# Nanobody substitutions against a DUF512 domain-containing protein

Target, a DUF512 domain-containing protein from Chloroflexota: MPQPRRVTLVTSVMARPVIEQFAEDIRRTERLEVQVLPIVNKFFGEEVTVAGLLCGQDVLAALEESGNLGDLVLLPRVMLDNEGVRFLDDVTVEEFKARLPVRVEFVRNAQETIDAIRSLAAPTREATAPKVTVRIQAR

Starting nanobody binder, numbered sequentially: QVQLVESGGGLVQAEGSLRLSCLVSGDVRRPLGEGWYRQAPGKQREFVARIHRWKPPTYADSVRGRFTISKDNSKKTLYLQMGSLQPEDTAVYYCRLTSRGLYWGQGTQVTVSS

The predicted pose of the binder on its target:
């Protein structure tokens, strides 16, 4: 029996219920293993502090500790600055991708998320989903 | 395919020292993290130590100051130097590697006698 493919969906605590439901739908319909990895989001008012829990280093540490990332790691684009270049702690997207041994995509919405996930059904070429054509941020 | 093979376990007296080795073979594409875990009889497997590429190693509180994790990249070998061993350190020790997959060795027995 061939092994199911696996993707890792990184999410915030606030988004977790929606992402968990989304992941369950995908597991059922695509026969794909989905690991949901929540990163603690402390952007609520009483916890004013600090970049630490949402920074690129914390995301990297969580991915390192979790392991078994599969073929694709998907992160919310909102974790990056407005220009899509870096995390709150100045880890750049280039550095982040260079540290991971798996394909990494930052997604803006449900459509991009589904397109990226479905690209795994065509392993002989990259996904036909629209790639961001911005030459600097998409890398 | 990736294989992890532990060695260096054995019987040692309390307060003694032991060095475990974990040889990594196969196609390992930029491992994210490598570490040691242990499992005493009847207990759950627990974290011992982890080496990172971009920050100092992390250790379980129960072993901090007594154990040192290190790696020799040229030999593709992960080490756990264990000092001041106590009977409570008796367990099967496993090395673990994270990457696209999650890999475990078969384990090596460490027995600390009083």
């Amino acid at each position: 029996m061939p092994q199911p493919r696996r993707v890792t969906l990184v999410t915030s605590v606030m988004a977790r219920p929606v992402i968990e439901q989304f992941a369950e739908d995908i597991r059922r319909t695509e026969r794909l293993e989905v690991q949901v990895l929540p990163i603690v989001n402390k952007f609520f008012g009483e916890e004013v502090t600090v970049a630490g829990l949402l920074c690129g280093q914390d995301v990297l540490a969580a991915l390192e500790e979790s392991g078994n990332l599969g073929d694709l790691v998907l992160l919310p684009r909102v974790m990056l600055d407005n220009e899509g270049v870096r995390f709150l702690d100045d880890v750049t997207v280039e550095e982040f991708k260079a540290r991971l041994p798996v394909r990494v995509e930052f997604v803006r919405n449900a459509q991009e998320t589904i397109d990226a996930i479905r690209s795994l059904a065509a392993p002989t070429r990259e996904a036909t989903a629209p790639k961001v054509t911005v030459r600097i941020q998409a890398r | 395919q990736v294989q992890l093979v532990e060695s260096g376990g054995g019987l040692v007296q309390a307060e003694g020292s032991l060095r475990l080795s974990c040889l990594v073979s196969g196609d390992v594409r930029r491992p994210l993290g490598e570490g040691w875990y242990r499992q005493a009889p009847g207990k759950q497997r627990e974290f011992v130590a982890r080496i990172h590429r971009w920050k100092p190693p992390t250790y379980a509180d129960s072993v901090r100051g007594r154990f040192t994790i290190s790696k020799d990249n040229s030999k593709k070998t992960l080490y756990l130097q264990m000092g001041s061993l106590q009977p409570e350190d008796t367990a099967v020790y496993y090395c673990r590697l994270t990457s696209r997959g999650l890999y475990w060795g078969q384990g090596t027995q460490v027995t600390v006698s009083s």

All structures and substitution effects here come from computer predictions, not measurements.

## Step 1: T98V

What happens when the binder's CDR3 residue Thr98 becomes valine?

Result: Predicted affinity is lower, and the starting design remains the parent. Thr98 hydrogen-bonds to the backbone of target Glu64 and rests against target Gly67. Valine keeps the branched shape without the hydroxyl, which may leave nonpolar bulk against polar backbone. The variant has no reliable placement on the target.

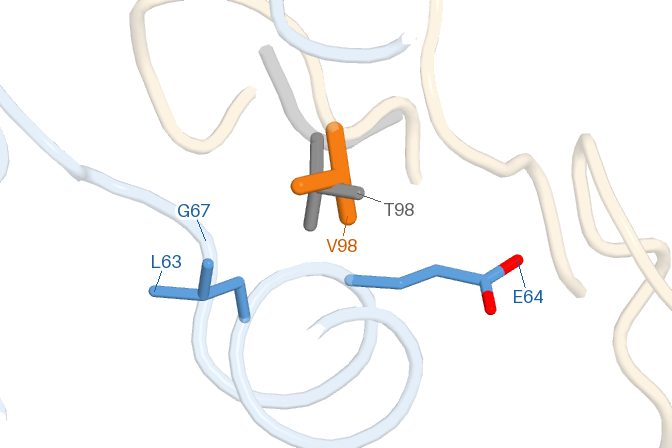
T98V overlaid on the parent's pose near target Leu63, Glu64 and Gly67, with the old side chain gray, the new one orange and target residues blue. Dashes in these pictures mark polar contacts in a single prediction; the description keeps to bonds found in a majority of the models.

## Step 2: H52Y + S99G + G101N

How does the binder fare with tyrosine at CDR2 position 52, plus glycine at 99 and asparagine at 101 in CDR3?

Result: The trio is predicted to boost binding and is carried forward. Tyr52 lies against target Glu64 but loses histidine's hydrogen bond to it. Gly99 forms a backbone hydrogen bond with target Leu69, which serine only grazed, while Asn101 gives up glycine's backbone bond with target Asn68.

Elsewhere, binder Arg50 gains a salt bridge with Glu64, and binder Arg53 bonds to the backbone of target Arg99. Binder Leu32 trades target Leu69 for Leu63, and binder Thr98 loses its bond to the Glu64 backbone. No single substitution can take the credit.

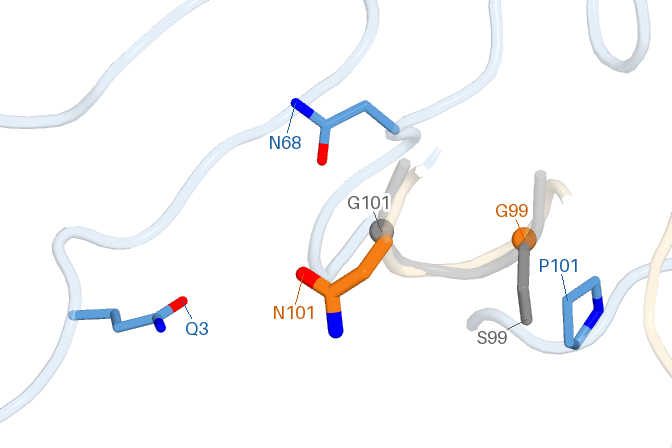
S99G and G101N near target Gln3, Asn68 and Pro101.

## Step 3: G99V

What does valine do in place of the binder's new Gly99?

Result: Predicted affinity is far lower, so the parent stays. Gly99 pairs backbone to backbone with target Leu69, and the variant cannot be docked with confidence. A branched side chain probably obstructs this close approach.

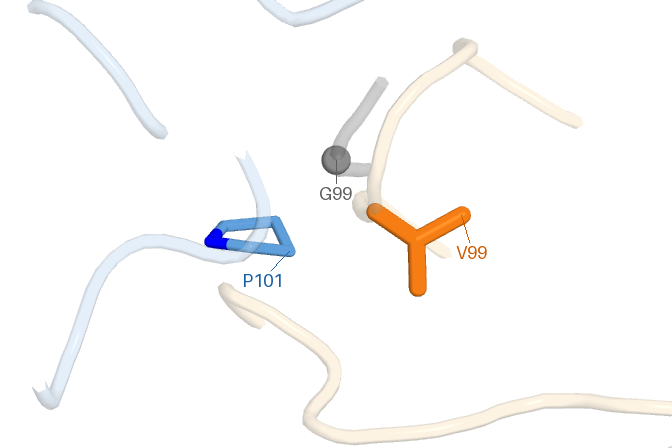
G99V overlaid on the parent's pose near target Pro101.

## Step 4: G33P

What follows when the binder's CDR1 residue Gly33 becomes proline?

Result: Proline is predicted to diminish binding sharply and is dropped. Gly33 only brushes target Glu64, so lost contacts hardly explain the variant's uncertain placement. Proline's rigid ring may distort the loop.

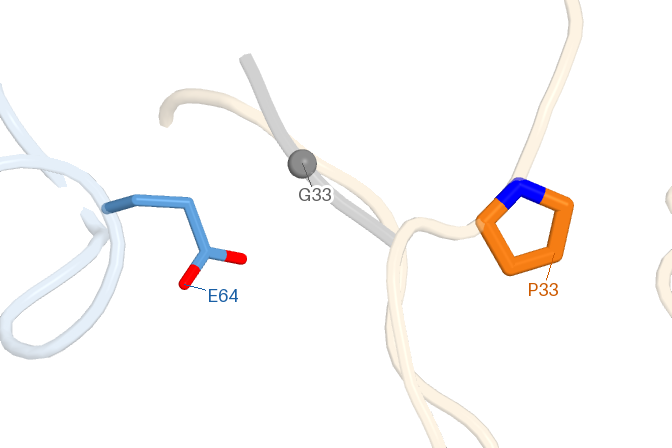
G33P overlaid on the parent's pose near target Glu64.

## Step 5: T98A

How does alanine compare with threonine at binder position 98?

Result: Predicted affinity is higher, and this variant becomes the parent. Thr98 hydrogen-bonds to target Glu64 and touches target Gly67, whereas alanine simply nestles against both. The hydroxyl is evidently dispensable here. Taken with valine's result in an earlier parent, this suggests a tight spot that suits a small side chain.

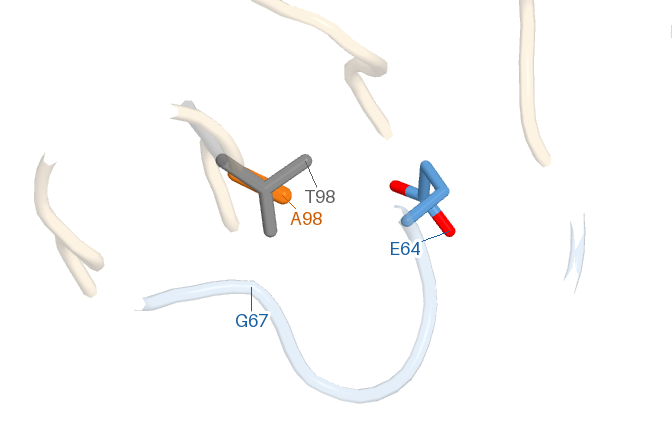
T98A near target Glu64 and Gly67.

## Step 6: R30E

What is the effect of reversing the charge at the binder's CDR1 residue Arg30?

Result: A large loss of binding is predicted, and Arg30 stays. Arginine hydrogen-bonds to the backbone of target Ala98. Glutamate is shorter and cannot donate a hydrogen bond to a carbonyl, which may be why no dependable complex emerges.

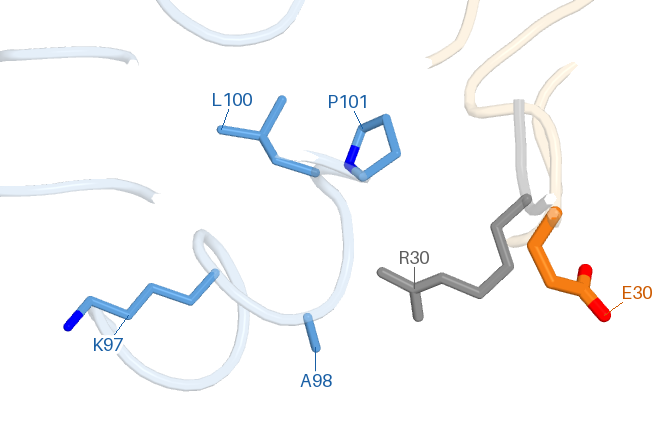
R30E overlaid on the parent's pose near target Lys97, Ala98, Leu100 and Pro101.

## Step 7: R50E

What about glutamate in place of the binder's CDR2 residue Arg50?

Result: Predicted affinity falls steeply, leaving the parent unchanged. Arg50 lies against target Glu64 and forms a salt bridge with it. Glutamate would probably turn that attraction into repulsion, and the variant's position on the target is unresolved.

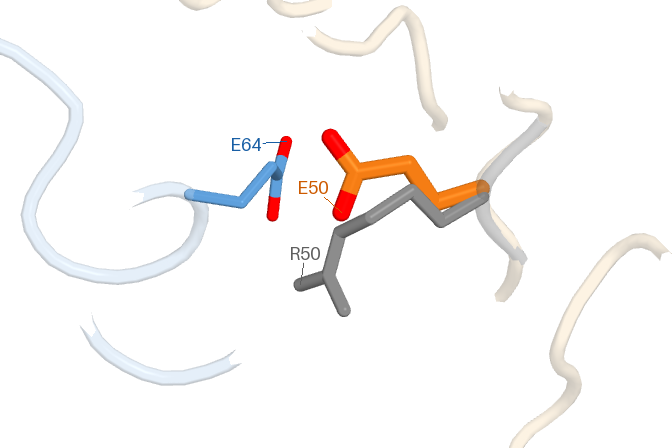
R50E overlaid on the parent's pose near target Glu64.

## Step 8: R96Q

How does the binder respond when Arg96 in CDR3 becomes glutamine?

Result: Glutamine is predicted to diminish binding greatly and is not kept. Arg96 makes a second salt bridge with target Glu64 and hydrogen-bonds to the backbone of target Glu64 and Glu65. The variant has no trustworthy pose, probably because glutamine lacks the charge and reach for both jobs.

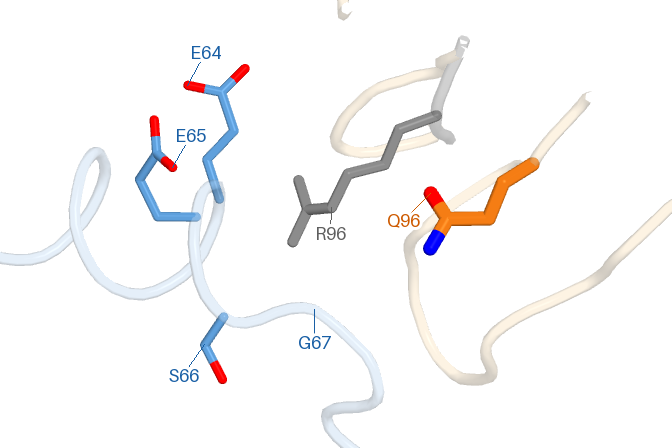
R96Q near target Glu64, Glu65, Ser66 and Gly67.

## Step 9: G33D + E34A + N101A

What comes of aspartate at 33 and alanine at 34 in the binder's CDR1, together with alanine at CDR3 position 101?

Result: Predicted affinity is much lower, and all three are discarded. Binder Gly33 and Glu34 only skim target Glu64, as Asn101 does target Gly67 and Asn68. The variant cannot be placed reliably. Aspartate may repel Glu64, but its effect is not isolated.

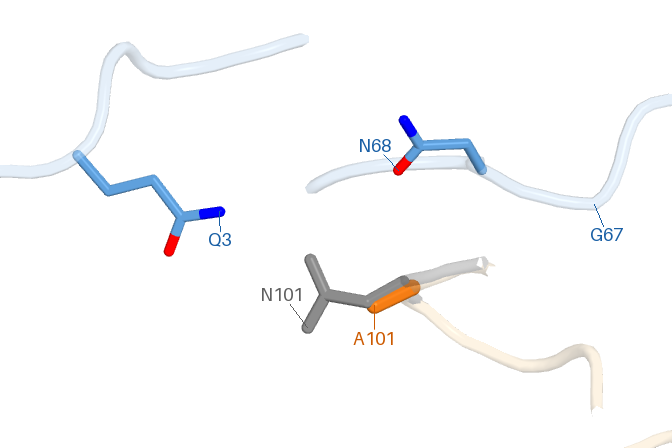
N101A overlaid on the parent's pose near target Gln3, Gly67 and Asn68.

## Step 10: G33S

What happens with serine alone at binder position 33?

Result: Serine is predicted to boost binding and joins the parent. Where glycine made little contact, Ser33 touches target Glu64 and hydrogen-bonds to it. A small, neutral donor seems to suit this carboxylate without proline's constraint or aspartate's charge. Binder Arg53 also gains a bond to the backbone of target Ala98, while the binder's own Ala98 loses contact with Glu64.

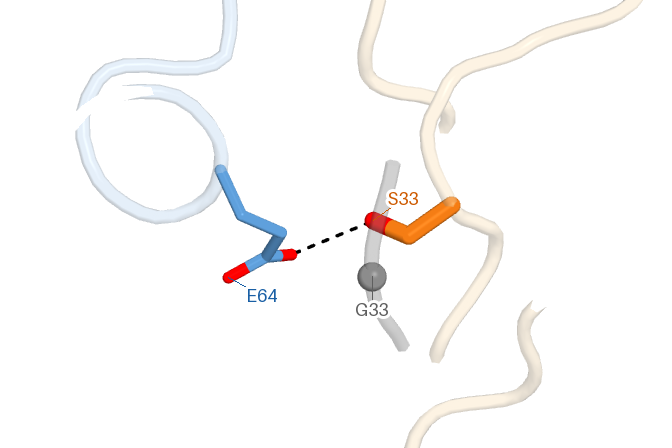
G33S near target Glu64.

## Step 11: G99N

How does asparagine perform in place of binder Gly99?

Result: The parent stays, since predicted affinity is far lower. Gly99 now makes backbone hydrogen bonds with both target Gly67 and Leu69, whereas the variant has no convincing pose. With polar asparagine faring like nonpolar valine, the likely problem is room or backbone geometry.

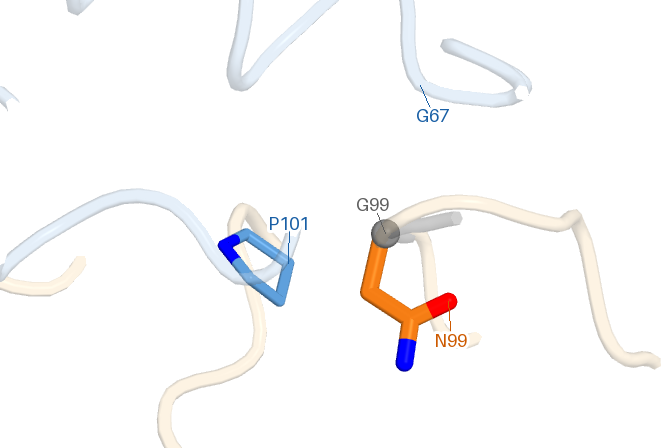
G99N overlaid on the parent's pose near target Gly67 and Pro101.

## Step 12: L102E

What does glutamate do in place of the binder's CDR3 residue Leu102?

Result: Predicted affinity is essentially unchanged, and the parent keeps leucine. Both side chains rest against target Gly67 and Asn68, and glutamate adds a backbone-to-backbone hydrogen bond with Gly67 to no clear benefit. This position appears not to require a hydrophobic residue.

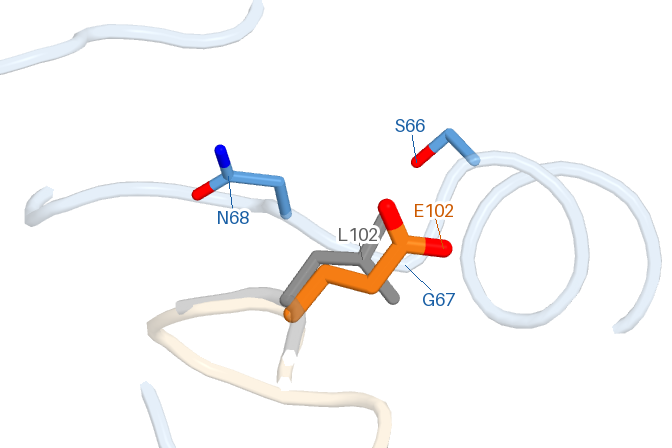
L102E near target Ser66, Gly67 and Asn68.

## Step 13: L32Y

What follows when the binder's CDR1 residue Leu32 becomes tyrosine?

Result: Tyrosine is predicted to diminish binding severely and is dropped. Leu32 sits among target Leu63, Glu64, Leu100 and Pro101, a mostly nonpolar patch. An aromatic ring may be too large for it, and the variant's placement is uncertain.

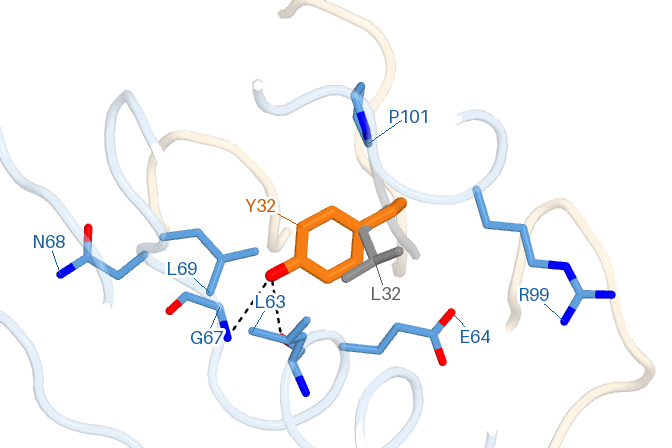
L32Y near target Leu63, Glu64, Gly67, Asn68, Leu69, Arg99 and Pro101.

## Step 14: R53F

How does phenylalanine compare with arginine at the binder's CDR2 position 53?

Result: Predicted affinity is higher, making this the new parent. Arginine's hydrogen bond to the backbone of target Ala98 gives way to a ring lying against target Arg99. Aromatic rings pair well with arginine, and removing a positive charge near it may also help. The gain comes although binder Leu32 loses contact with target Leu63 and Leu100, and binder Ser33 sits less snugly against target Glu64.

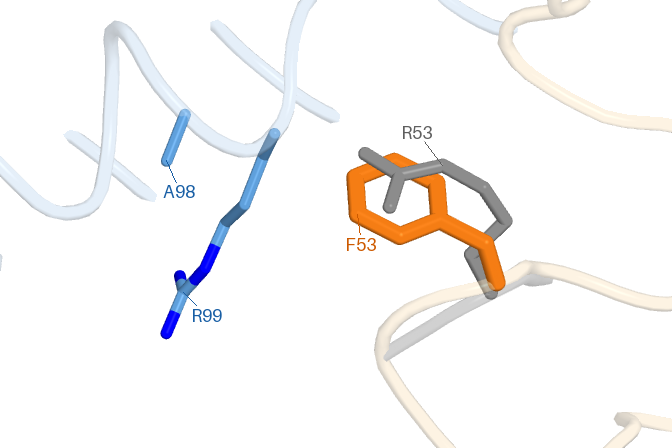
R53F near target Ala98 and Arg99.

## Step 15: R100G

What happens when the binder's CDR3 residue Arg100 becomes glycine?

Result: Predicted affinity drops a long way, so Arg100 stays. Glycine keeps the backbone hydrogen bonds with target Leu69 and Gly70. It loses the salt bridge with target Asp71, the snug contact with Gly70 and a hydrogen bond from its backbone to target Arg6.

A like-charge encounter with Arg6 disappears, and binder Leu32 and Ser33 regain the contacts lost in step 14, but these do not compensate. The salt bridge is probably important, though glycine may also loosen the loop.

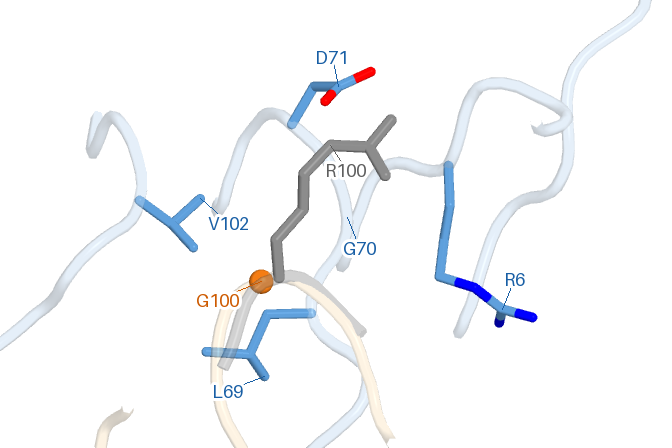
R100G near target Arg6, Leu69, Gly70, Asp71 and Val102.

## Step 16: L32F + W54F + L102S

How does the binder fare with phenylalanine at CDR1 position 32 and CDR2 position 54, plus serine at CDR3 position 102?

Result: The combination is predicted to diminish binding greatly and is not kept. In the parent, Leu32 touches target Glu64 and Pro101, Trp54 lies against target Arg99, and Leu102 meets target Gly67 and Asn68. The variant has no reliable pose. A ring at 32 is a suspect, given step 13, but the three effects cannot be separated.

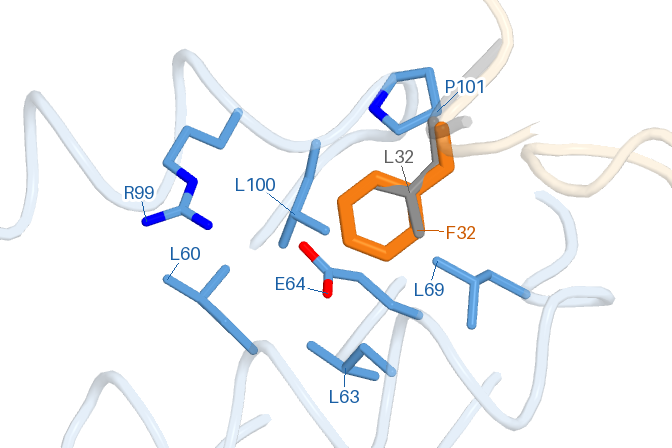
L32F near target Leu60, Leu63, Glu64, Leu69, Arg99, Leu100 and Pro101.

## The final design

The best design is the parent from step 14, carrying G33S + H52Y + R53F + T98A + S99G + G101N. Its interface is modelled with confidence, and its predicted affinity is far higher than the starting design's.

Final sequence: QVQLVESGGGLVQAEGSLRLSCLVSGDVRRPLSEGWYRQAPGKQREFVARIYFWKPPTYADSVRGRFTISKDNSKKTLYLQMGSLQPEDTAVYYCRLAGRNLYWGQGTQVTVSS

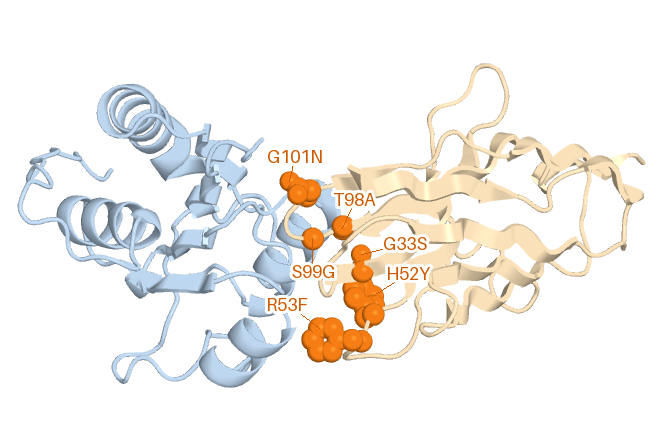
The final complex, with the target pale blue, the binder pale orange and side chains that differ from the start as orange spheres.

## What this target wants from a binder

Around target Glu64, the predictions favor positive charges and a small hydrogen-bond donor, supplied by binder Arg50, Arg96 and Ser33. Along the target's Gly67 to Asp71 loop, they favor a close approach by CDR3: a small alanine at 98, glycine at 99 for backbone pairing, and arginine at 100 to reach Asp71. Binder position 102 accepts either leucine or glutamate.

Around target Ala98 to Pro101, the predictions favor binder Arg30 for bonding to the backbone, leucine at 32 against Pro101, and aromatic rings at 53 and 54 against Arg99.

They argue against acidic residues at binder positions 30 and 50, removing arginine at 96 or 100, proline at 33, valine at 98, bulk at 99 and a large ring such as tyrosine at 32.